User: How can a nanobody grip a protein surface where oily and aromatic side chains lie among charged ones, covering the former without stranding the latter away from water? The target is a DUF3168 domain-containing protein from Bacteroides thetaiotaomicron.

Target: MSHYEASKEIRGVLLDDASIMEAVGDNVFPLVADEGTEGDYITLQRDGFIQDTTKMGVARRDPYVYVCVVSADSQRSQDIAGLVVKALEGRYTDPEMEIRLEDDTEEYEAGKYIQVMKFLVRL

Starting nanobody: QLQLVESGGGLVQAGGSLRLSCTASGSTQDMGWFRQGPGKEREFVAVISRSGGTTYYVDSVKGRFTISRDNAKNTLYLQMNSLKSEDTAVYYCAAERIGAFELYNYWGKGTRVTVSS

Backbone model:
């Protein structure tokens, strides 16, 4: 499964989750939030350069997806991140995959708190 | 702009040890070491996650090199033991950082390691 396919699957899971929909609505974006987005949102970022197995000699083929919760409120960002972990972690059958949280950090930039979650998608 | 400054390179005899450092001007996500030997393409050496809980090495350095980081100092390390002539290269620090809108990649200017026989 490619990174793009993994990101598409993760976005689908988030948009289908009732708690995520209640928290951020349709504000789940690949890469960049739509211009004029109000409220809290989630972005899905590409693999970092380190996971590019074609150029760097890395043997692992399972993709990582960064899922980022962005909010002007720190506690809100943490609460939504918890909902994301709950929605994503587990085993799936269509497609067959397992999603696990590997790492999380909090960043702050441009007046926003960003919960950065690195998920491993295993086939 | 995140800046990465490597240090610790130099001339060392085969079988010797060297410790590289890379200081970042701010926080980062994953960090790693890459190297480019004479007449070769740049290759991956090692990577460490932000928390330090996940590390990965190219097979040729496994058991000899150890990657680590100190997030309080924004510093990445590479302990290189049992050095071989084929380890001669410019070693580059690399980092990725999630910003408000996208993931950014940063590279240092490199530090030279020369392993003599």
């Amino acid at each position: 499964m490619s990174h793009y396919e993994a990101s598409k699957e993760i976005r689908g899971v988030l948009l289908d989750d009732a708690s995520i929909m209640e928290a951020v609505g349709d504000n789940v974006f690949p890469l960049v939030a739509d211009e004029g987005t109000e409220g809290d949102y989630i972005t899905l970022q590409r693999d970092g350069f380190i996971q590019d197995t074609t150029k760097m000699g890395v043997a692992r083929r399972d993709p990582y997806v960064y899922v980022c919760v962005v909010s002007a409120d720190s506690q809100r960002s943490q609460d939504i991140a918890g909902l994301v972990v709950k929605a994503l972690e587990g085993r799936y059958t269509d497609p067959e995959m397992e999603i696990r949280l590997e790492d999380d950090t909090e960043e702050y930039e441009a007046g926003k708190y960003i919960q950065v979650m690195k998920f491993l998608v295993r086939l | 702009q995140l800046q990465l400054v490597e240090s610790g390179g130099g001339l060392v005899q085969a079988g010797g040890s060297l410790r590289l450092s890379c200081t970042a001007s701010g926080s980062t996500q994953d960090m790693g070491w890459f190297r480019q030997g004479p007449g070769k393409e740049r290759e991956f050496v090692a990577v460490i996650s932000r928390s330090g809980g996940t590390t990965y090495y190219v097979d040729s350095v496994k058991g000899r090199f150890t990657i680590s980081r100190d997030n309080a100092k924004n510093t990445l390390y590479l302990q290189m033991n049992s050095l071989k002539s084929e380890d001669t290269a410019v070693y580059y620090c690399a980092a990725e950082r999630i910003g408000a809108f996208e993931l950014y990649n940063y590279w240092g200017k490199g530090t030279r390691v020369t392993v003599s026989s």

Reply: It has to match both shape and charge. Every structure and outcome here is a computational estimate, and none has been measured. Numbering runs sequentially along each chain, without an antibody scheme. Each round modifies the incumbent, the best design so far.

User: What does R50W do?

Reply: Binder Arg50 rests against target Thr105. The change scores below the start. No reliable pose emerges, so it is only an inference that a rigid ring fits poorly where flexible, positive arginine borders acidic target residues.

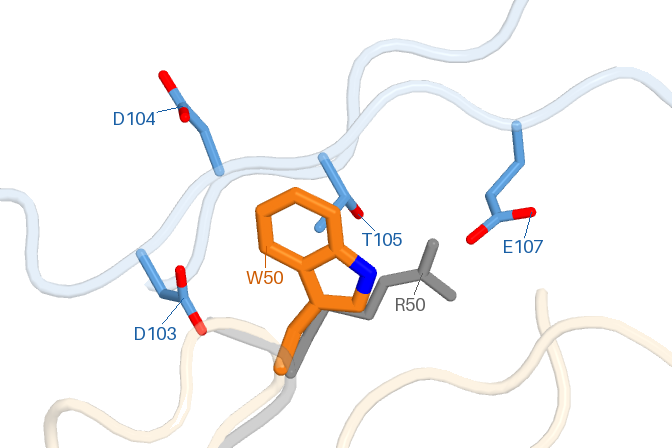
R50W is overlaid on the earlier pose, with the old side chain gray, the new one orange, and target Asp103, Asp104, Thr105 and Glu107 blue. The close-ups each come from a single predicted structure, whose polar contacts are dashed; a bond that most other predictions lack is treated as absent in the text.

User: And N105D?

Reply: Binder Asn105 grazes target Phe49. Predicted affinity decreases, and the binder's placement becomes uncertain. A negative charge may be costly beside that nonpolar ring.

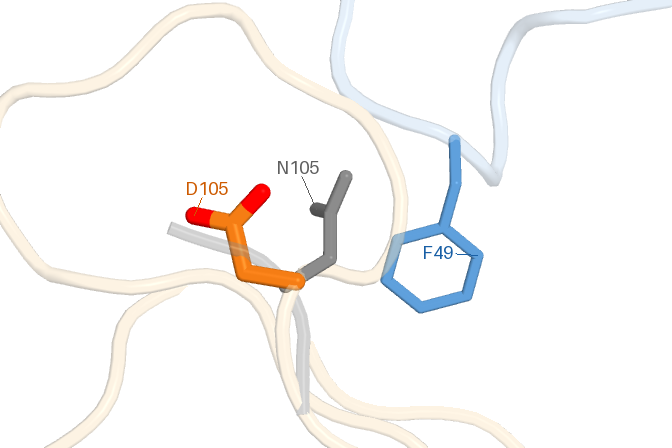
N105D is overlaid on the earlier pose beside target Phe49.

User: What about S49R?

Reply: Binder Ser49 has no consistent partner. The variant scores level with the start, which stays. Arginine hydrogen-bonds to target Gln51 and lies against Tyr64, but repulsion from target Lys118 may cancel those gains.

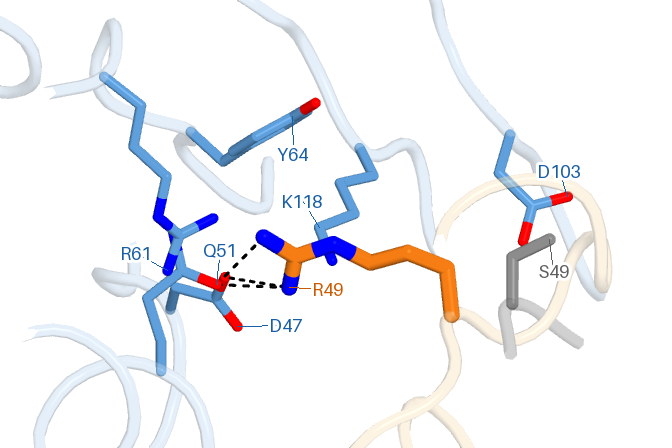
S49R appears with target Gln51, Tyr64 and Lys118.

User: How does N105E fare?

Reply: This again replaces the asparagine skimming target Phe49. It is expected to hurt, and yields no dependable pose. Both acids fall behind, suggesting that charge matters more here than length.

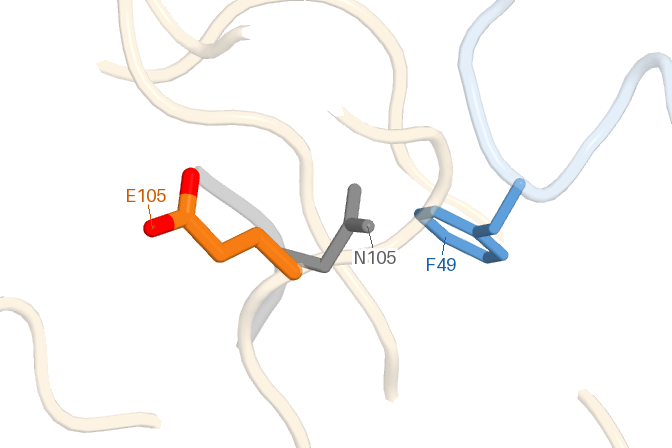
N105E is overlaid on the earlier pose near target Phe49.

User: What happens with I98V?

Reply: Binder Ile98, in the third binding loop, sits against target Gln45, Tyr66, Cys68 and Val116. The variant comes out ahead in the prediction and becomes the incumbent. Valine gives up Cys68, while binder Ala100 reaches target Val70 and binder Tyr104 hydrogen-bonds to target Glu109. The loop may settle better as a whole.

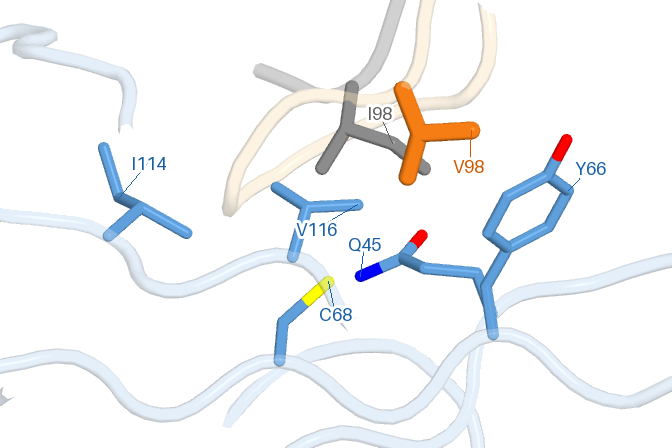
I98V appears with target Gln45, Tyr66, Cys68 and Val116.

User: And R97S?

Reply: Binder Arg97 forms a salt bridge with target Glu107. The change scores far below the incumbent, with no trustworthy pose. Serine cannot pair charges, and arginine may also support the loop's shape.

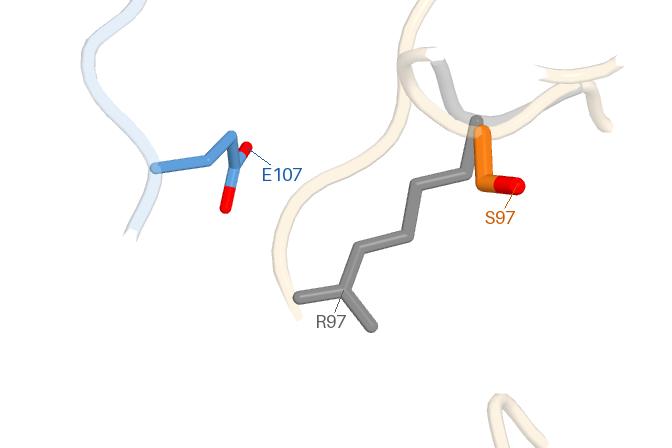
R97S is overlaid on the earlier pose beside target Glu107.

User: What does D30M do?

Reply: Binder Asp30 touches target Ile50 and pairs its charge with Lys118. Predicted affinity decreases sharply, leaving the pose unresolved. Losing that salt bridge is a plausible cause.

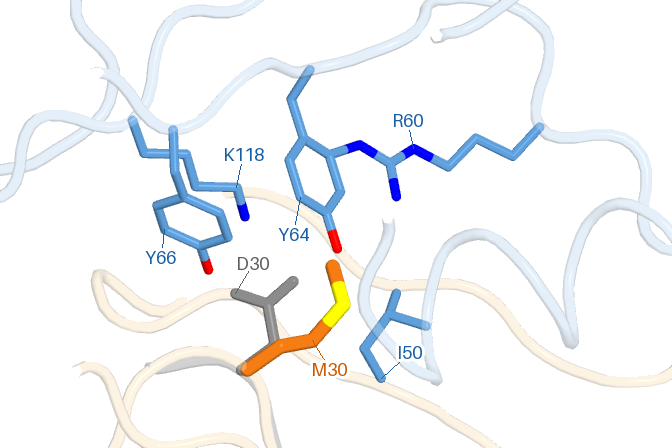
D30M is overlaid on the earlier pose near target Ile50 and Lys118.

User: What about A100L?

Reply: Binder Ala100 contacts target Val70 and Ile114, and its backbone hydrogen-bonds to Glu109. The change is computed to be favorable and is kept. Leucine preserves those contacts and also leans on target Glu109 and Lys112, probably covering more nonpolar surface, including their hydrocarbon stems.

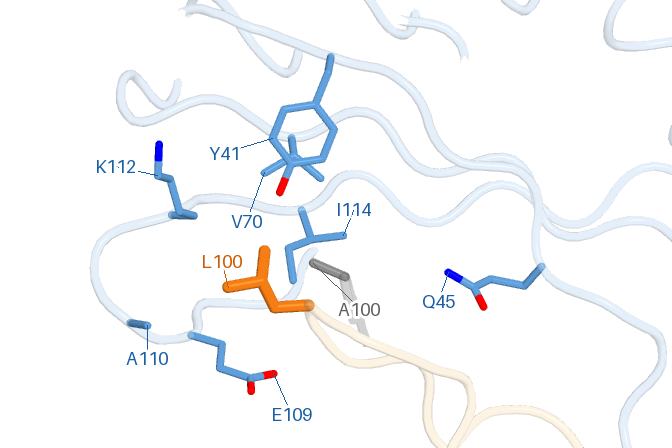
A100L appears with target Val70, Glu109, Lys112 and Ile114.

User: How does F101Y fare?

Reply: Binder Phe101 brushes target Val32 and Glu109. The prediction hardly moves, so phenylalanine stays. Tyrosine adds only a glancing touch on target Leu31, and its hydroxyl apparently finds little to do.

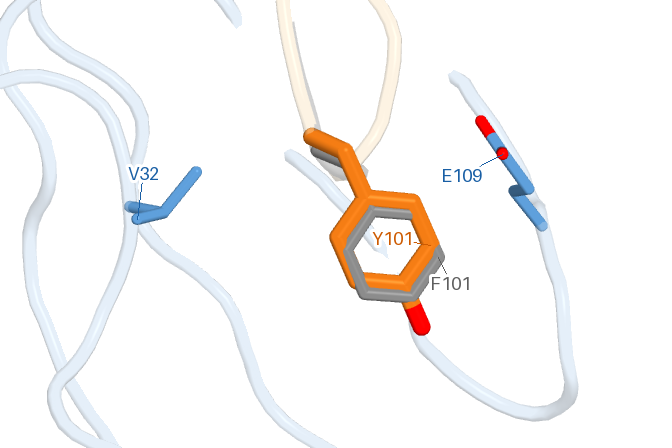
F101Y appears with target Val32 and Glu109.

User: And Y104H?

Reply: Binder Tyr104 now only skims target Glu109. This round is a predicted tie, and the incumbent stands. Histidine has no stable partner, though binder Leu103 gains a backbone hydrogen bond to target Gln45. The tyrosine seems to contribute little directly.

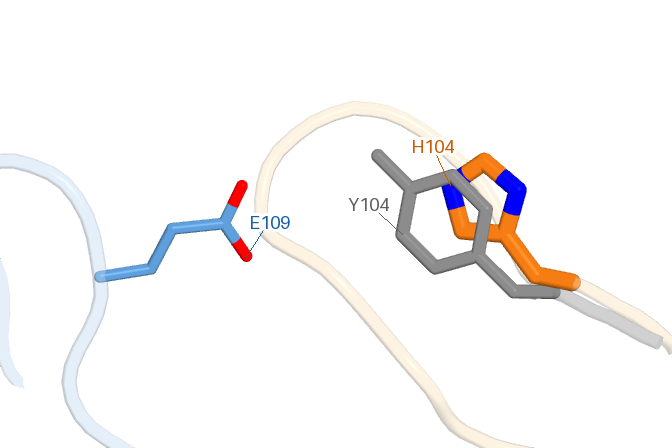
Y104H appears beside target Glu109.

User: What happens with G99V?

Reply: Binder Gly99 lightly touches target Glu109 and Ile114. The variant comes out behind in the prediction. Valine grazes only Glu109, and the pose shifts, separating binder Arg97 from target Glu107 and binder Val98 from target Tyr66. Binder Glu96 also loses its hydrogen bond to the backbone of target Phe49. This version of the loop may accommodate valine poorly.

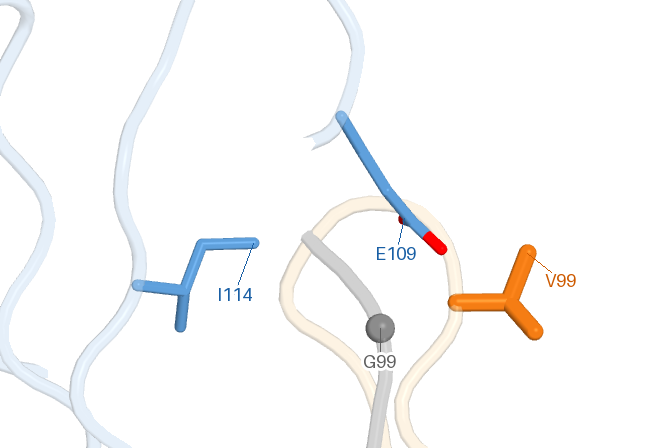
G99V appears with target Glu109 and Ile114.

User: What does E102G do?

Reply: Binder Glu102 just reaches target Gln45. Predicted affinity increases, making this the incumbent. Glycine brushes target Leu31, Val32 and Gln45, while binder Phe44 trades target Thr54 for Thr53 and Met56. These contacts do not clearly explain the gain; glycine's backbone freedom might.

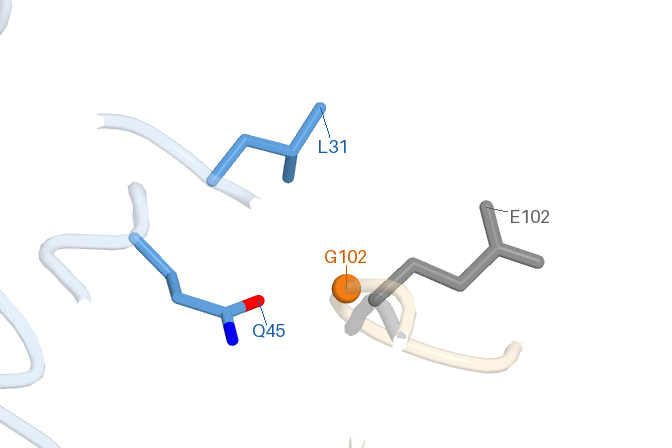
E102G appears with target Leu31 and Gln45.

User: What about F101E?

Reply: Binder Phe101 still makes only faint contact with target Val32 and Glu109. The change is computed to be strongly unfavorable. The nanobody adopts a different pose, with the Glu101 backbone hydrogen-bonded to target Tyr66. Repulsion from target Glu109 might disturb the loop in this sequence context.

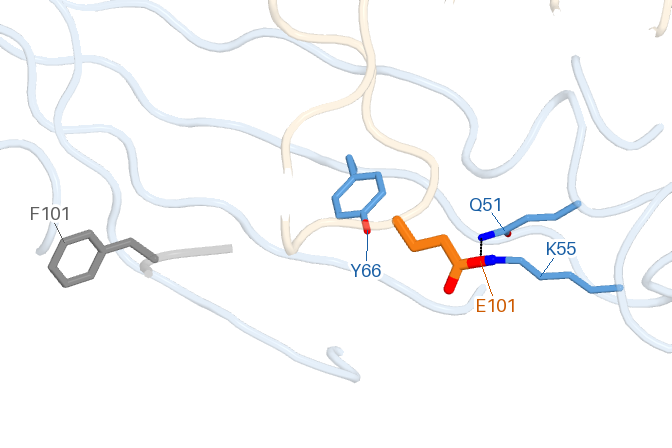
F101E appears with target Gln51, Lys55 and Tyr66, with the old binder overlaid on the new pose.

User: And V98M, G99T and F101E together?

Reply: Binder Val98 rests on target Tyr66 and Val116. Binder Gly99 skims target Gln45, Glu109 and Ile114, and binder Phe101 skims target Val32 and Glu109. The combination scores above the incumbent, and all three changes carry forward.

Met98 keeps valine's partners and adds target Cys68, while Thr99 and Glu101 touch the target only lightly. Binder Glu96 gains packing against target Tyr66, but binder Arg97 loses its salt bridge, so that pairing is apparently dispensable here. Flexible methionine may fill the nonpolar patch better, though no single change can take the credit. A change expected to hurt badly alone can belong to a favorable set.

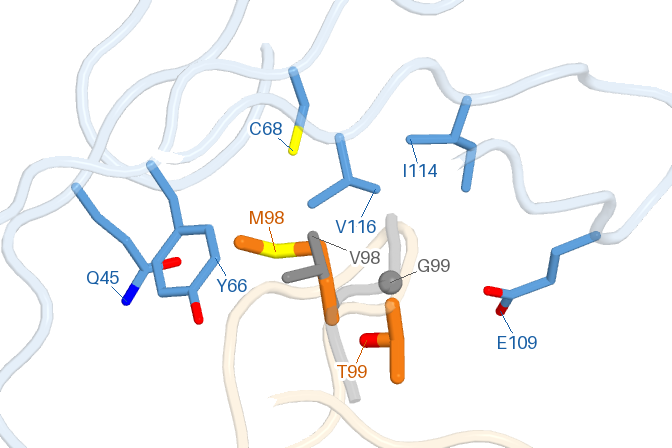
V98M and G99T appear with target Tyr66, Cys68, Glu109, Ile114 and Val116.

User: How do D30W, Y56D and L100I fare together?

Reply: Binder Asp30 pairs with target Lys118 and touches Phe49, close to the like charge of Asp47. Binder Tyr56 lies against target Thr54 and Arg61, and binder Leu100 covers the patch around target Val70. The set scores below the incumbent.

Trp30 contacts target Gln51, Tyr64, Glu102 and Lys118 and hydrogen-bonds to Asp103, but forms no salt bridge. Asp56 has no lasting contact, and Ile100 loses Val70. Any of these losses could outweigh tryptophan's gains.

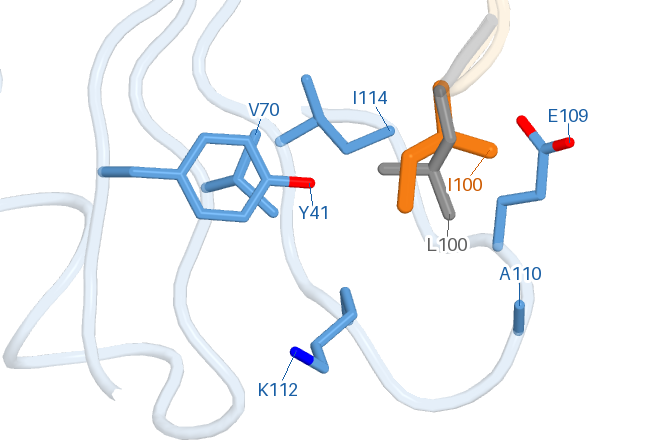
L100I appears with target Val70, Glu109, Lys112 and Ile114.

User: What happens with E96V?

Reply: Binder Glu96 lies against target Phe49 and Tyr66, hydrogen-bonding to the latter, with target Asp47 nearby. Predicted affinity decreases. Valine retains only Phe49, suggesting that reaching Tyr66 is worth more than relieving the charge repulsion.

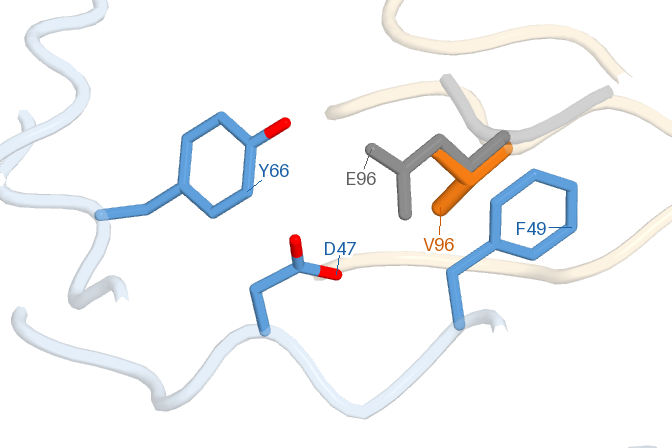
E96V appears with target Asp47, Phe49 and Tyr66.

User: And G102A?

Reply: Binder Gly102 grazes target Val32 and Gln45. The change is expected to hurt. Alanine brushes only Gln45, and binder Asp30 and Val47 leave target Phe49 as binder Phe34 meets it. With glycine ahead of both alanine and glutamate, the loop may need a bend that side chains hinder.

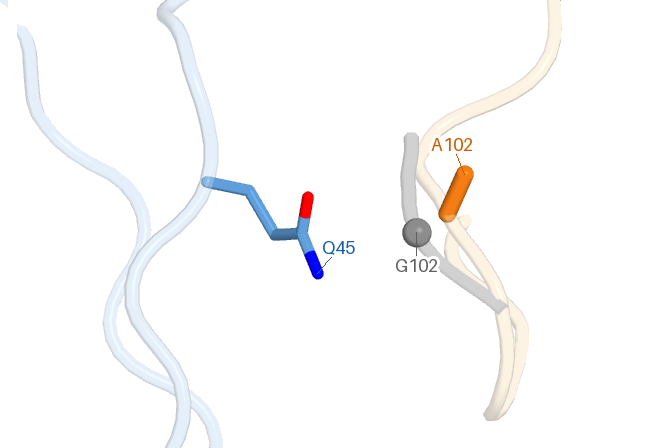
G102A appears beside target Gln45.

User: What does T54N do?

Reply: Binder Thr54 has slight contact with target Glu102. Predicted affinity is essentially unchanged, so threonine stays. Asparagine hydrogen-bonds to that glutamate, perhaps merely replacing bonds to water.

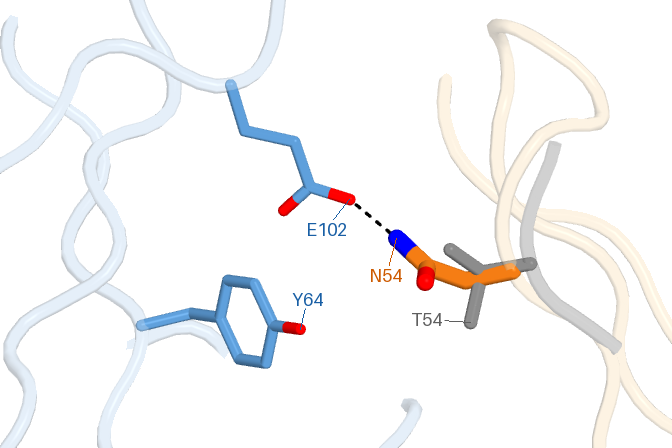
T54N appears with target Tyr64 and Glu102.

User: Which design is best overall?

Reply: The incumbent from round 14, which scores far above the start and has a confidently predicted interface. Its net changes are I98M, G99T, A100L, F101E and E102G, all in the third binding loop.

Final nanobody: QLQLVESGGGLVQAGGSLRLSCTASGSTQDMGWFRQGPGKEREFVAVISRSGGTTYYVDSVKGRFTISRDNAKNTLYLQMNSLKSEDTAVYYCAAERMTLEGLYNYWGKGTRVTVSS

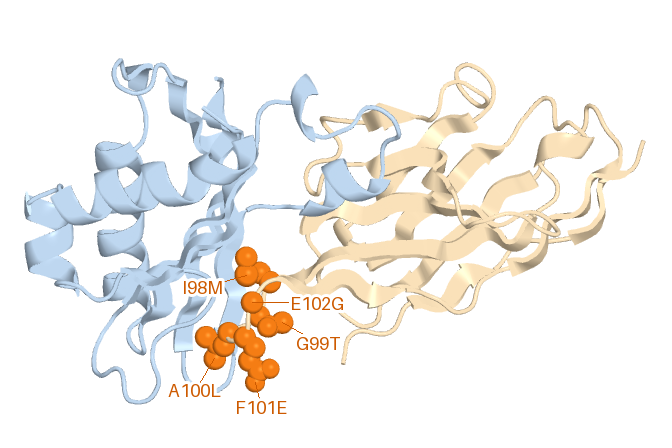
The final complex shows the target in pale blue and the binder in pale orange, with side chains that differ from the start as orange spheres.

User: What does this target want from a binder?

Reply: The predictions favor nonpolar side chains over its strands: methionine at binder position 98, alongside Thr99 and Glu101, against target Tyr66, Cys68 and Val116, and leucine at 100 against target Val70 and Ile114. Glycine suits binder position 102. Binder Leu103 also covers target Tyr66, while binder Val47 and Ala94 meet target Phe49.

Around that core, they favor keeping charged residues: binder Asp30 for target Lys118, binder Glu96 for target Tyr66, binder Arg50 near target Asp103, and binder Arg97, whose role is less clear. They disfavor acids at binder position 105, and G99V or F101E as lone changes. Extra hydrogen bonds from binder positions 49 and 54 bring no predicted gain.